The binder covered a surface of a bacterial DUF1285 domain-containing protein where strands, loops and a helix presented aromatic and aliphatic side chains alongside charged ones. It was a helical minibinder of 83 residues.

Target sequence: MEQTRNKQDIPPCEISIDKEGRWFHKGAEIVRRDLIQLFYAHMKRDRQGRYLLYWQEKPCFVEVEDTAFVVKGIDEKDGAFFLHLSDDSTEGLAPETLSVGPDNVPYCRVKNGQFPARFTRAAYYQLAGHIEEEEGRGFFLRMGSKKYLIPLLCKKNRS

Starting binder sequence: GPRRRQREIRDQHQELIDEAQIVLAAGDYFIPDNPEYQRLARELRRRVREAQRVEEPTEEQLDEARRRLIEAIDPIRELFASE

Nothing was measured experimentally; all structures and binding effects were computational predictions. Each candidate was made from, and compared with, the reference: the best design so far, initially the starting binder.

## Candidate 1

With tyrosine in place of binder Arg77, predicted affinity was far lower than the reference's. In helix 3, the arginine had lain against target Asp34 and Leu35, forming a salt bridge with Asp34 despite the nearby positive charge of target Arg32. The candidate could not be placed reliably, leaving tyrosine's contacts unknown.

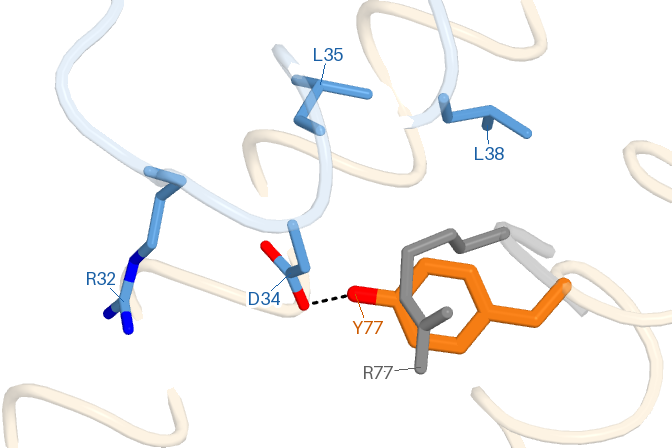
Tyrosine (orange) in place of binder Arg77 (gray), with target Arg32, Asp34, Leu35 and Leu38 (blue). Only one of the repeated predictions is pictured each time, with dashes for its possible hydrogen bonds; some don't hold up in repeat predictions, and the text doesn't count them.

## Candidate 2

Given leucine in place of binder Glu19, the complex was expected to form far less readily. This helix 1 glutamate had rested on target Arg32 and hydrogen-bonded to the target backbone at Val31 and Arg32. Leucine's side chain could offer no such bonds, although no dependable pose emerged to confirm the cause.

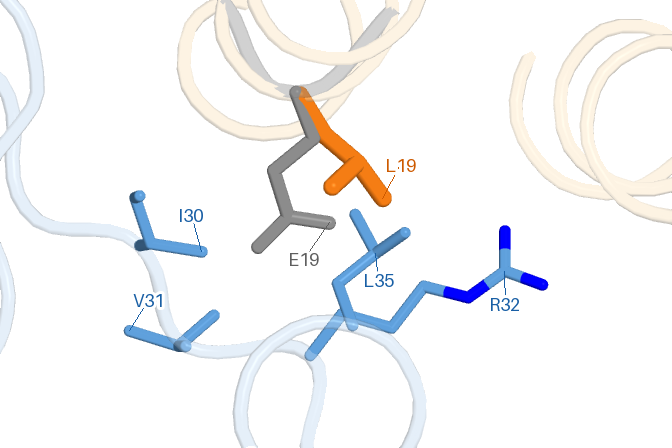
Leucine in place of binder Glu19, overlaid on the earlier pose, with target Val31 and Arg32.

## Candidate 3

Asparagine in place of binder Arg77 was evaluated, and this candidate was predicted to bind far more weakly than the reference. The short, neutral amide could reproduce neither arginine's reach nor its salt bridge with target Asp34. Its own interactions remained unresolved.

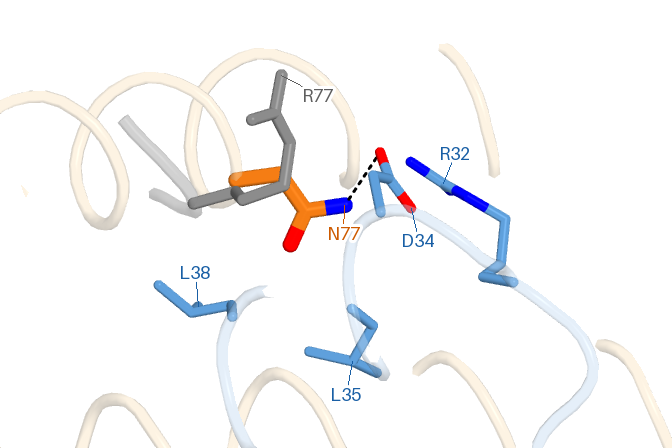
Asparagine in place of binder Arg77, with target Arg32, Asp34 and Leu35.

## Candidate 4

The computed effect of arginine in place of binder Tyr29, with valine in place of Ala65, was to weaken binding greatly. From helix 1, Tyr29 had contacted target Pro11 and Pro59 and hydrogen-bonded to the latter's backbone; Ala65, in helix 3, had no consistent target partner. Losing an aromatic ring against prolines plausibly mattered, but the new pose was uncertain and neither substitution was tested alone.

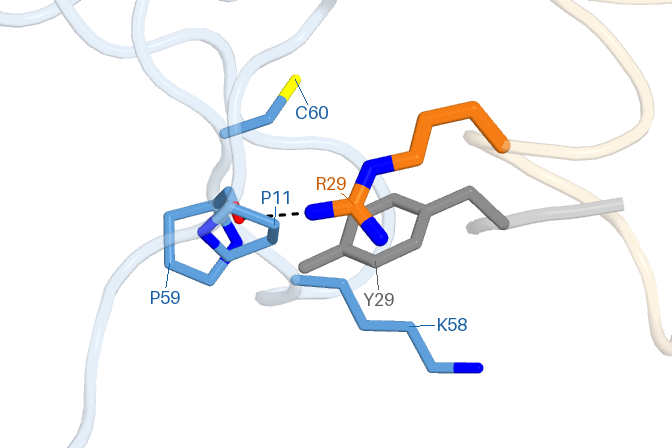
Arginine in place of binder Tyr29, with target Pro11, Lys58 and Pro59.

## Candidate 5

For the variant with lysine in place of binder Ile22, modelled affinity was far lower. The helix 1 isoleucine had nestled among target Ile15, His25, Ile30 and Phe39. No convincing complex was obtained, perhaps because this largely nonpolar patch accommodated a charge poorly.

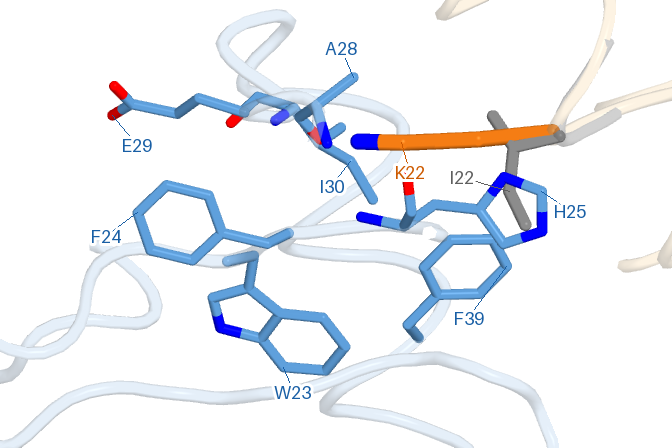
Lysine in place of binder Ile22, overlaid on the earlier pose, with target His25, Ile30 and Phe39.

## Candidate 6

With histidine in place of binder Arg77, the complex was predicted to form much less readily. Histidine touched target Asp34, Leu35 and Leu38, exchanging the salt bridge for a hydrogen bond to the Asp34 backbone. Elsewhere, binder Ile22 lost target Ile15, and binder Phe30 lost target Leu53 and Tyr54, suggesting that accommodating the ring disturbed the wider interface.

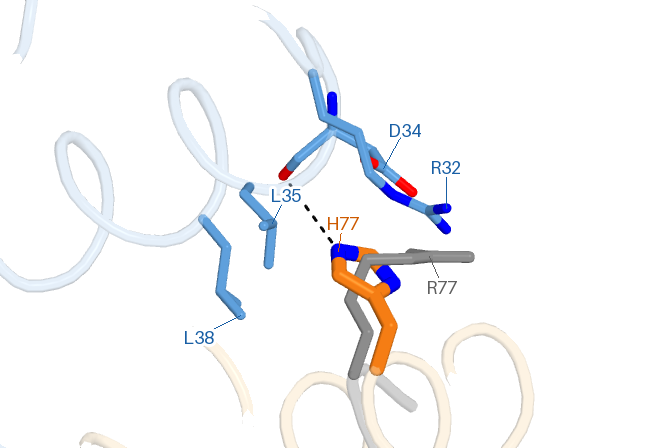
Histidine in place of binder Arg77, with target Asp34, Leu35 and Leu38.

## Candidate 7

A binder carrying arginine in place of Asp11 and glutamine in place of Glu83 was predicted to bind more strongly, and became the reference. Position 11, in helix 1, made no persistent target contact before or after. The terminal Gln83 kept a hydrogen bond to target Gln56 and added packing against target Trp55, while binder Tyr29 gained contact with target Lys58. Better packing or the more positive overall charge may have helped, but the substitutions' contributions were not separated.

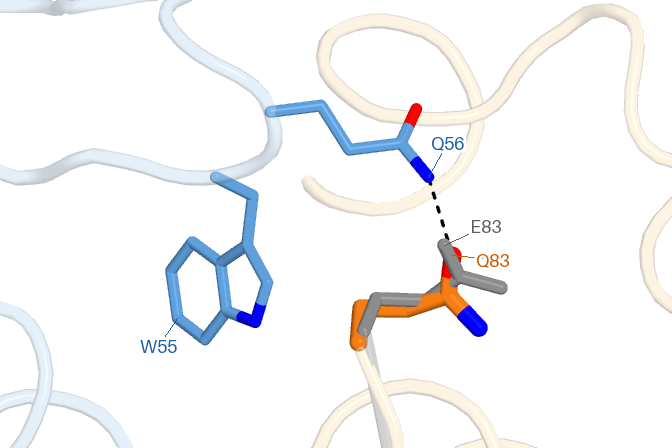
Glutamine in place of binder Glu83, with target Trp55 and Gln56.

## Candidate 8

Leucine in place of binder Phe30 greatly weakened predicted binding. The helix 1 phenylalanine had spanned target strand residues Leu53, Tyr54, Trp55, Lys58 and Cys60. Leucine yielded no trustworthy pose, and probably lacked the broad, flat face suited to this patch.

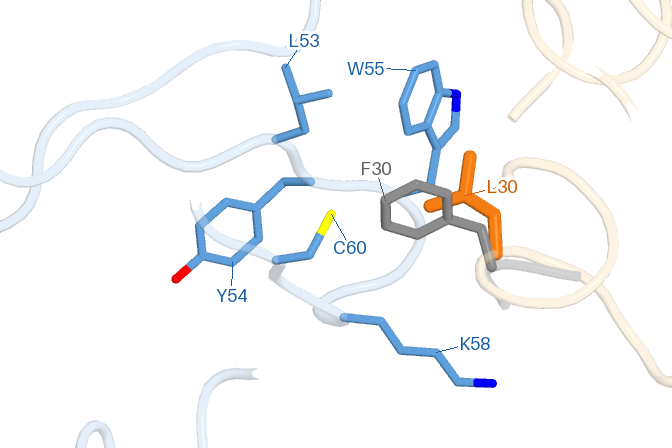
Leucine in place of binder Phe30, overlaid on the earlier pose, with target Leu53, Tyr54 and Trp55.

## Candidate 9

With aspartate in place of binder Glu19 and tryptophan in place of Asp74, computed affinity was far lower. The shorter Asp19 still touched target Arg32 but lost the backbone hydrogen bonds. In helix 3, Trp74 gave up a salt bridge to that arginine and only grazed target Asp34. Binder Phe30 also lost target Tyr54. Either substitution could have been responsible.

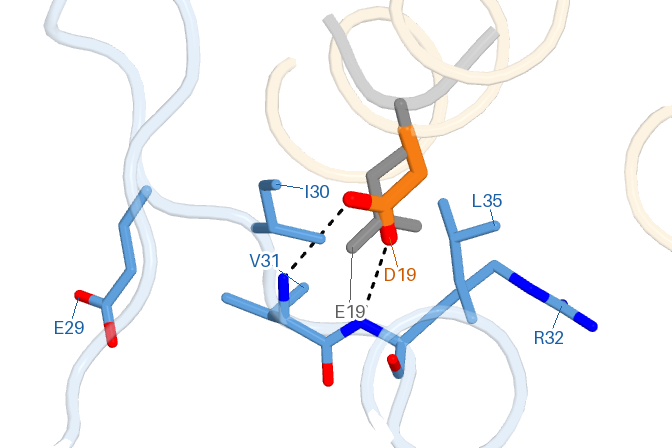
Aspartate in place of binder Glu19, with target Val31 and Arg32.

## Candidate 10

Given isoleucine in place of binder Arg77, the complex was expected to form more readily, and this substitution was carried forward. Ile77 lay against target Arg32 and Asp34 without a salt bridge. The gain came although binder Glu19 lost its hydrogen bond to target Val31 and binder Val23 lost target Leu35. A compact nonpolar side chain apparently suited this site better than arginine, a polar amide or a ring.

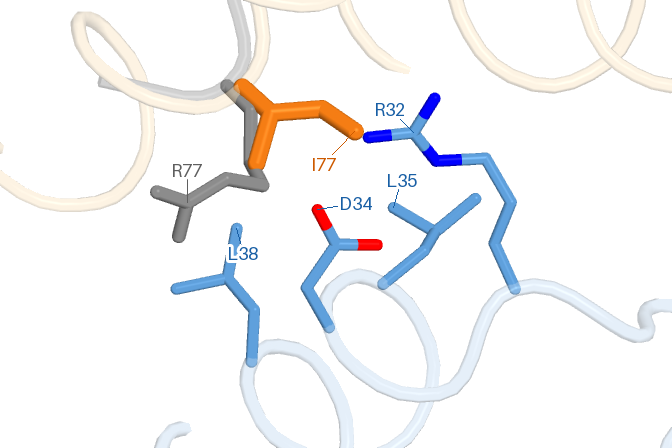
Isoleucine in place of binder Arg77, with target Arg32 and Asp34.

## Candidate 11

Tryptophan in place of binder Glu19 was evaluated, and modelled binding was far weaker than the reference's. The indole kept contact with target Arg32 and reached Leu35. However, binder Asp18 lost target Ala28, and binder Ile77 lost target Arg32 and Asp34, suggesting that the bulk displaced neighbouring contacts.

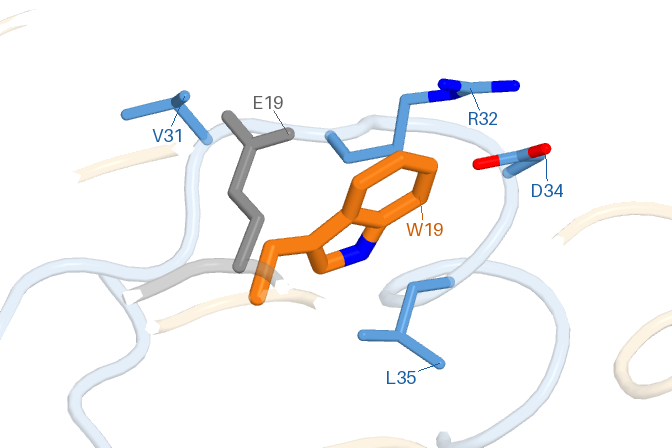
Tryptophan in place of binder Glu19, with target Arg32 and Leu35.

## Candidate 12

The predicted effect of phenylalanine in place of binder Tyr29 was to weaken binding. The ring still met target Pro11, Pro59 and Cys60, but packing against Lys58 and the hydrogen bonds to Lys58 and Pro59 disappeared. Tyrosine's hydroxyl therefore seemed to help secure the residue.

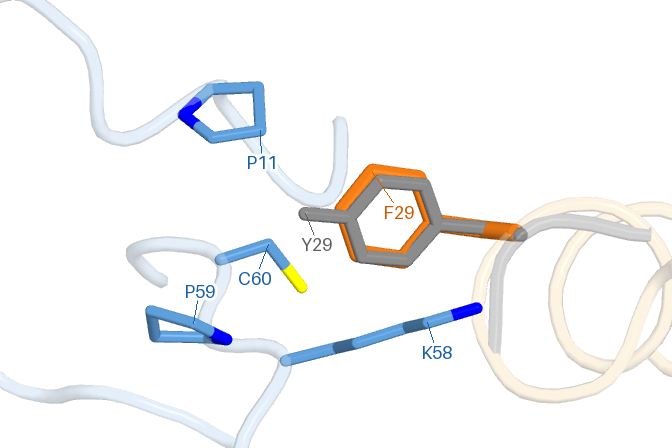
Phenylalanine in place of binder Tyr29, with target Pro11, Lys58, Pro59 and Cys60.

## Candidate 13

For methionine in place of binder Phe30 together with tryptophan in place of Ile73, predicted affinity was far lower. Phe30 had covered the patch around target Trp55, whereas Ile73, in helix 3, had only brushed target Arg32. Without a reliable pose, lost aromatic packing could not be distinguished from added bulk as the cause.

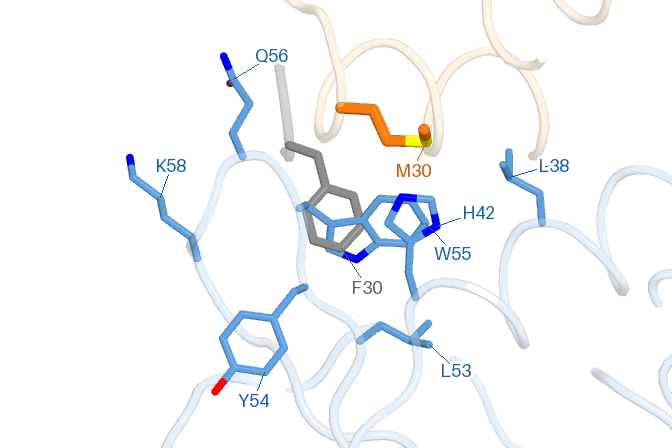
Methionine in place of binder Phe30, with target Leu53, Trp55 and Lys58.

## Candidate 14

With asparagine in place of binder Ile22 and glutamate in place of Ala81, the complex was predicted to form far less readily. Asn22 hydrogen-bonded to target His25 but lost Ile30, while position 81, in helix 3, still skimmed target Leu38. Binder Glu19 gained contacts as Phe30 and Ile77 shed some. As with lysine, polarity at position 22 was a plausible cause, though not isolated here.

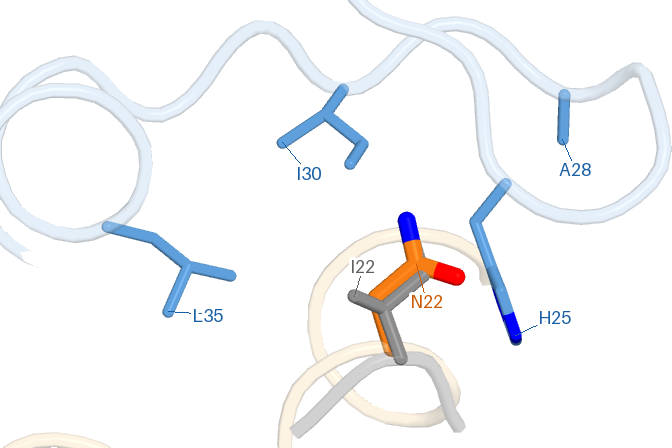
Asparagine in place of binder Ile22, with target His25 and Ile30.

## Candidate 15

A binder with serine in place of Ala25 and valine in place of Phe30 was computed to bind far more weakly. Position 25, in helix 1, stayed in marginal contact with target His25. Val30 retained target Trp55 but lost Leu53, Lys58 and Cys60. That reduced coverage was the likelier cause, and a restored hydrogen bond from binder Glu19 to target Val31 evidently did not compensate.

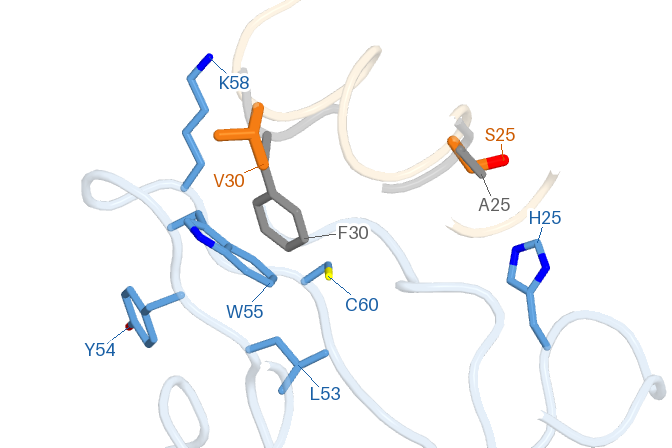
Valine in place of binder Phe30 and serine in place of Ala25, with target His25, Leu53 and Trp55.

## Candidate 16

Threonine in place of binder Glu19 strengthened predicted binding, giving a new reference. Glutamate had rested against target Arg32, whereas threonine made only glancing contact with Val31 and Arg32. Binder Ile77 also lost target Arg32. These contacts did not explain the gain.

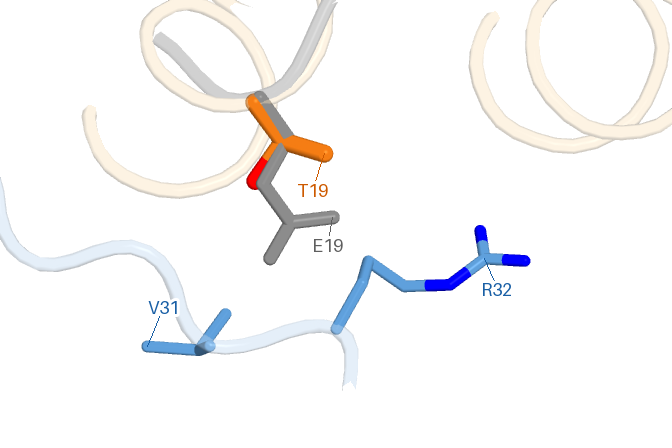
Threonine in place of binder Glu19, with target Val31 and Arg32.

## Candidate 17

With glutamine in place of binder Glu15 and glycine in place of Pro32, predicted affinity was similar, and the reference was retained. In helix 1, Gln15 met target Val31 as glutamate had, while loop residue Gly32 lost proline's faint contact with target Lys58. The largely unchanged packing was consistent with this outcome.

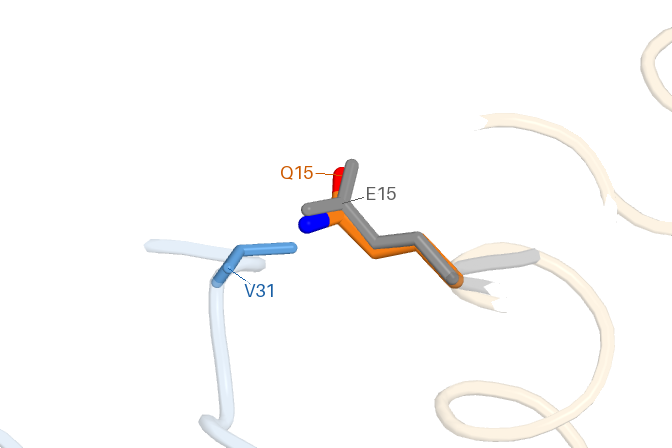
Glutamine in place of binder Glu15, with target Val31.

## Final design and interface preferences

Candidate 16 was best overall, with far better predicted binding than the start. It carried arginine in place of Asp11, threonine in place of Glu19, isoleucine in place of Arg77 and glutamine in place of Glu83.

Final binder sequence: GPRRRQREIRRQHQELIDTAQIVLAAGDYFIPDNPEYQRLARELRRRVREAQRVEEPTEEQLDEARRRLIEAIDPIIELFASQ

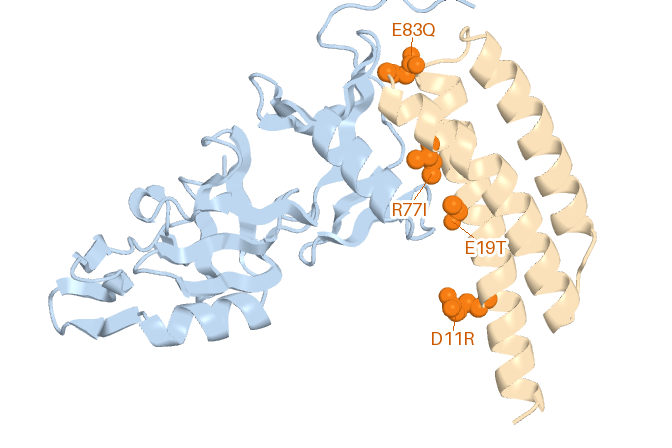
The final complex, with the target pale blue, the binder pale orange and side chains differing from the start as orange spheres.

In binder helix 1, the predictions favored a nonpolar Ile22 against target His25 and Ile30, a hydroxyl-bearing Tyr29 against target Pro11, Lys58 and Pro59, and an aromatic Phe30 across the strand surface around target Trp55. They preferred small, polar threonine at binder position 19 and compact, aliphatic isoleucine at 77. The final interface also paired binder Asp74 with target Arg32, binder Phe80 with target Leu38 and Trp55, and binder Gln83 with target Gln56, although none of these positions was varied alone. The predictions disfavored leucine or tryptophan at 19; tyrosine, histidine or asparagine at 77; and removal of the hydroxyl at 29. Partly on the evidence of paired substitutions, they also argued against charged or polar side chains at 22 and nonaromatic ones at 30.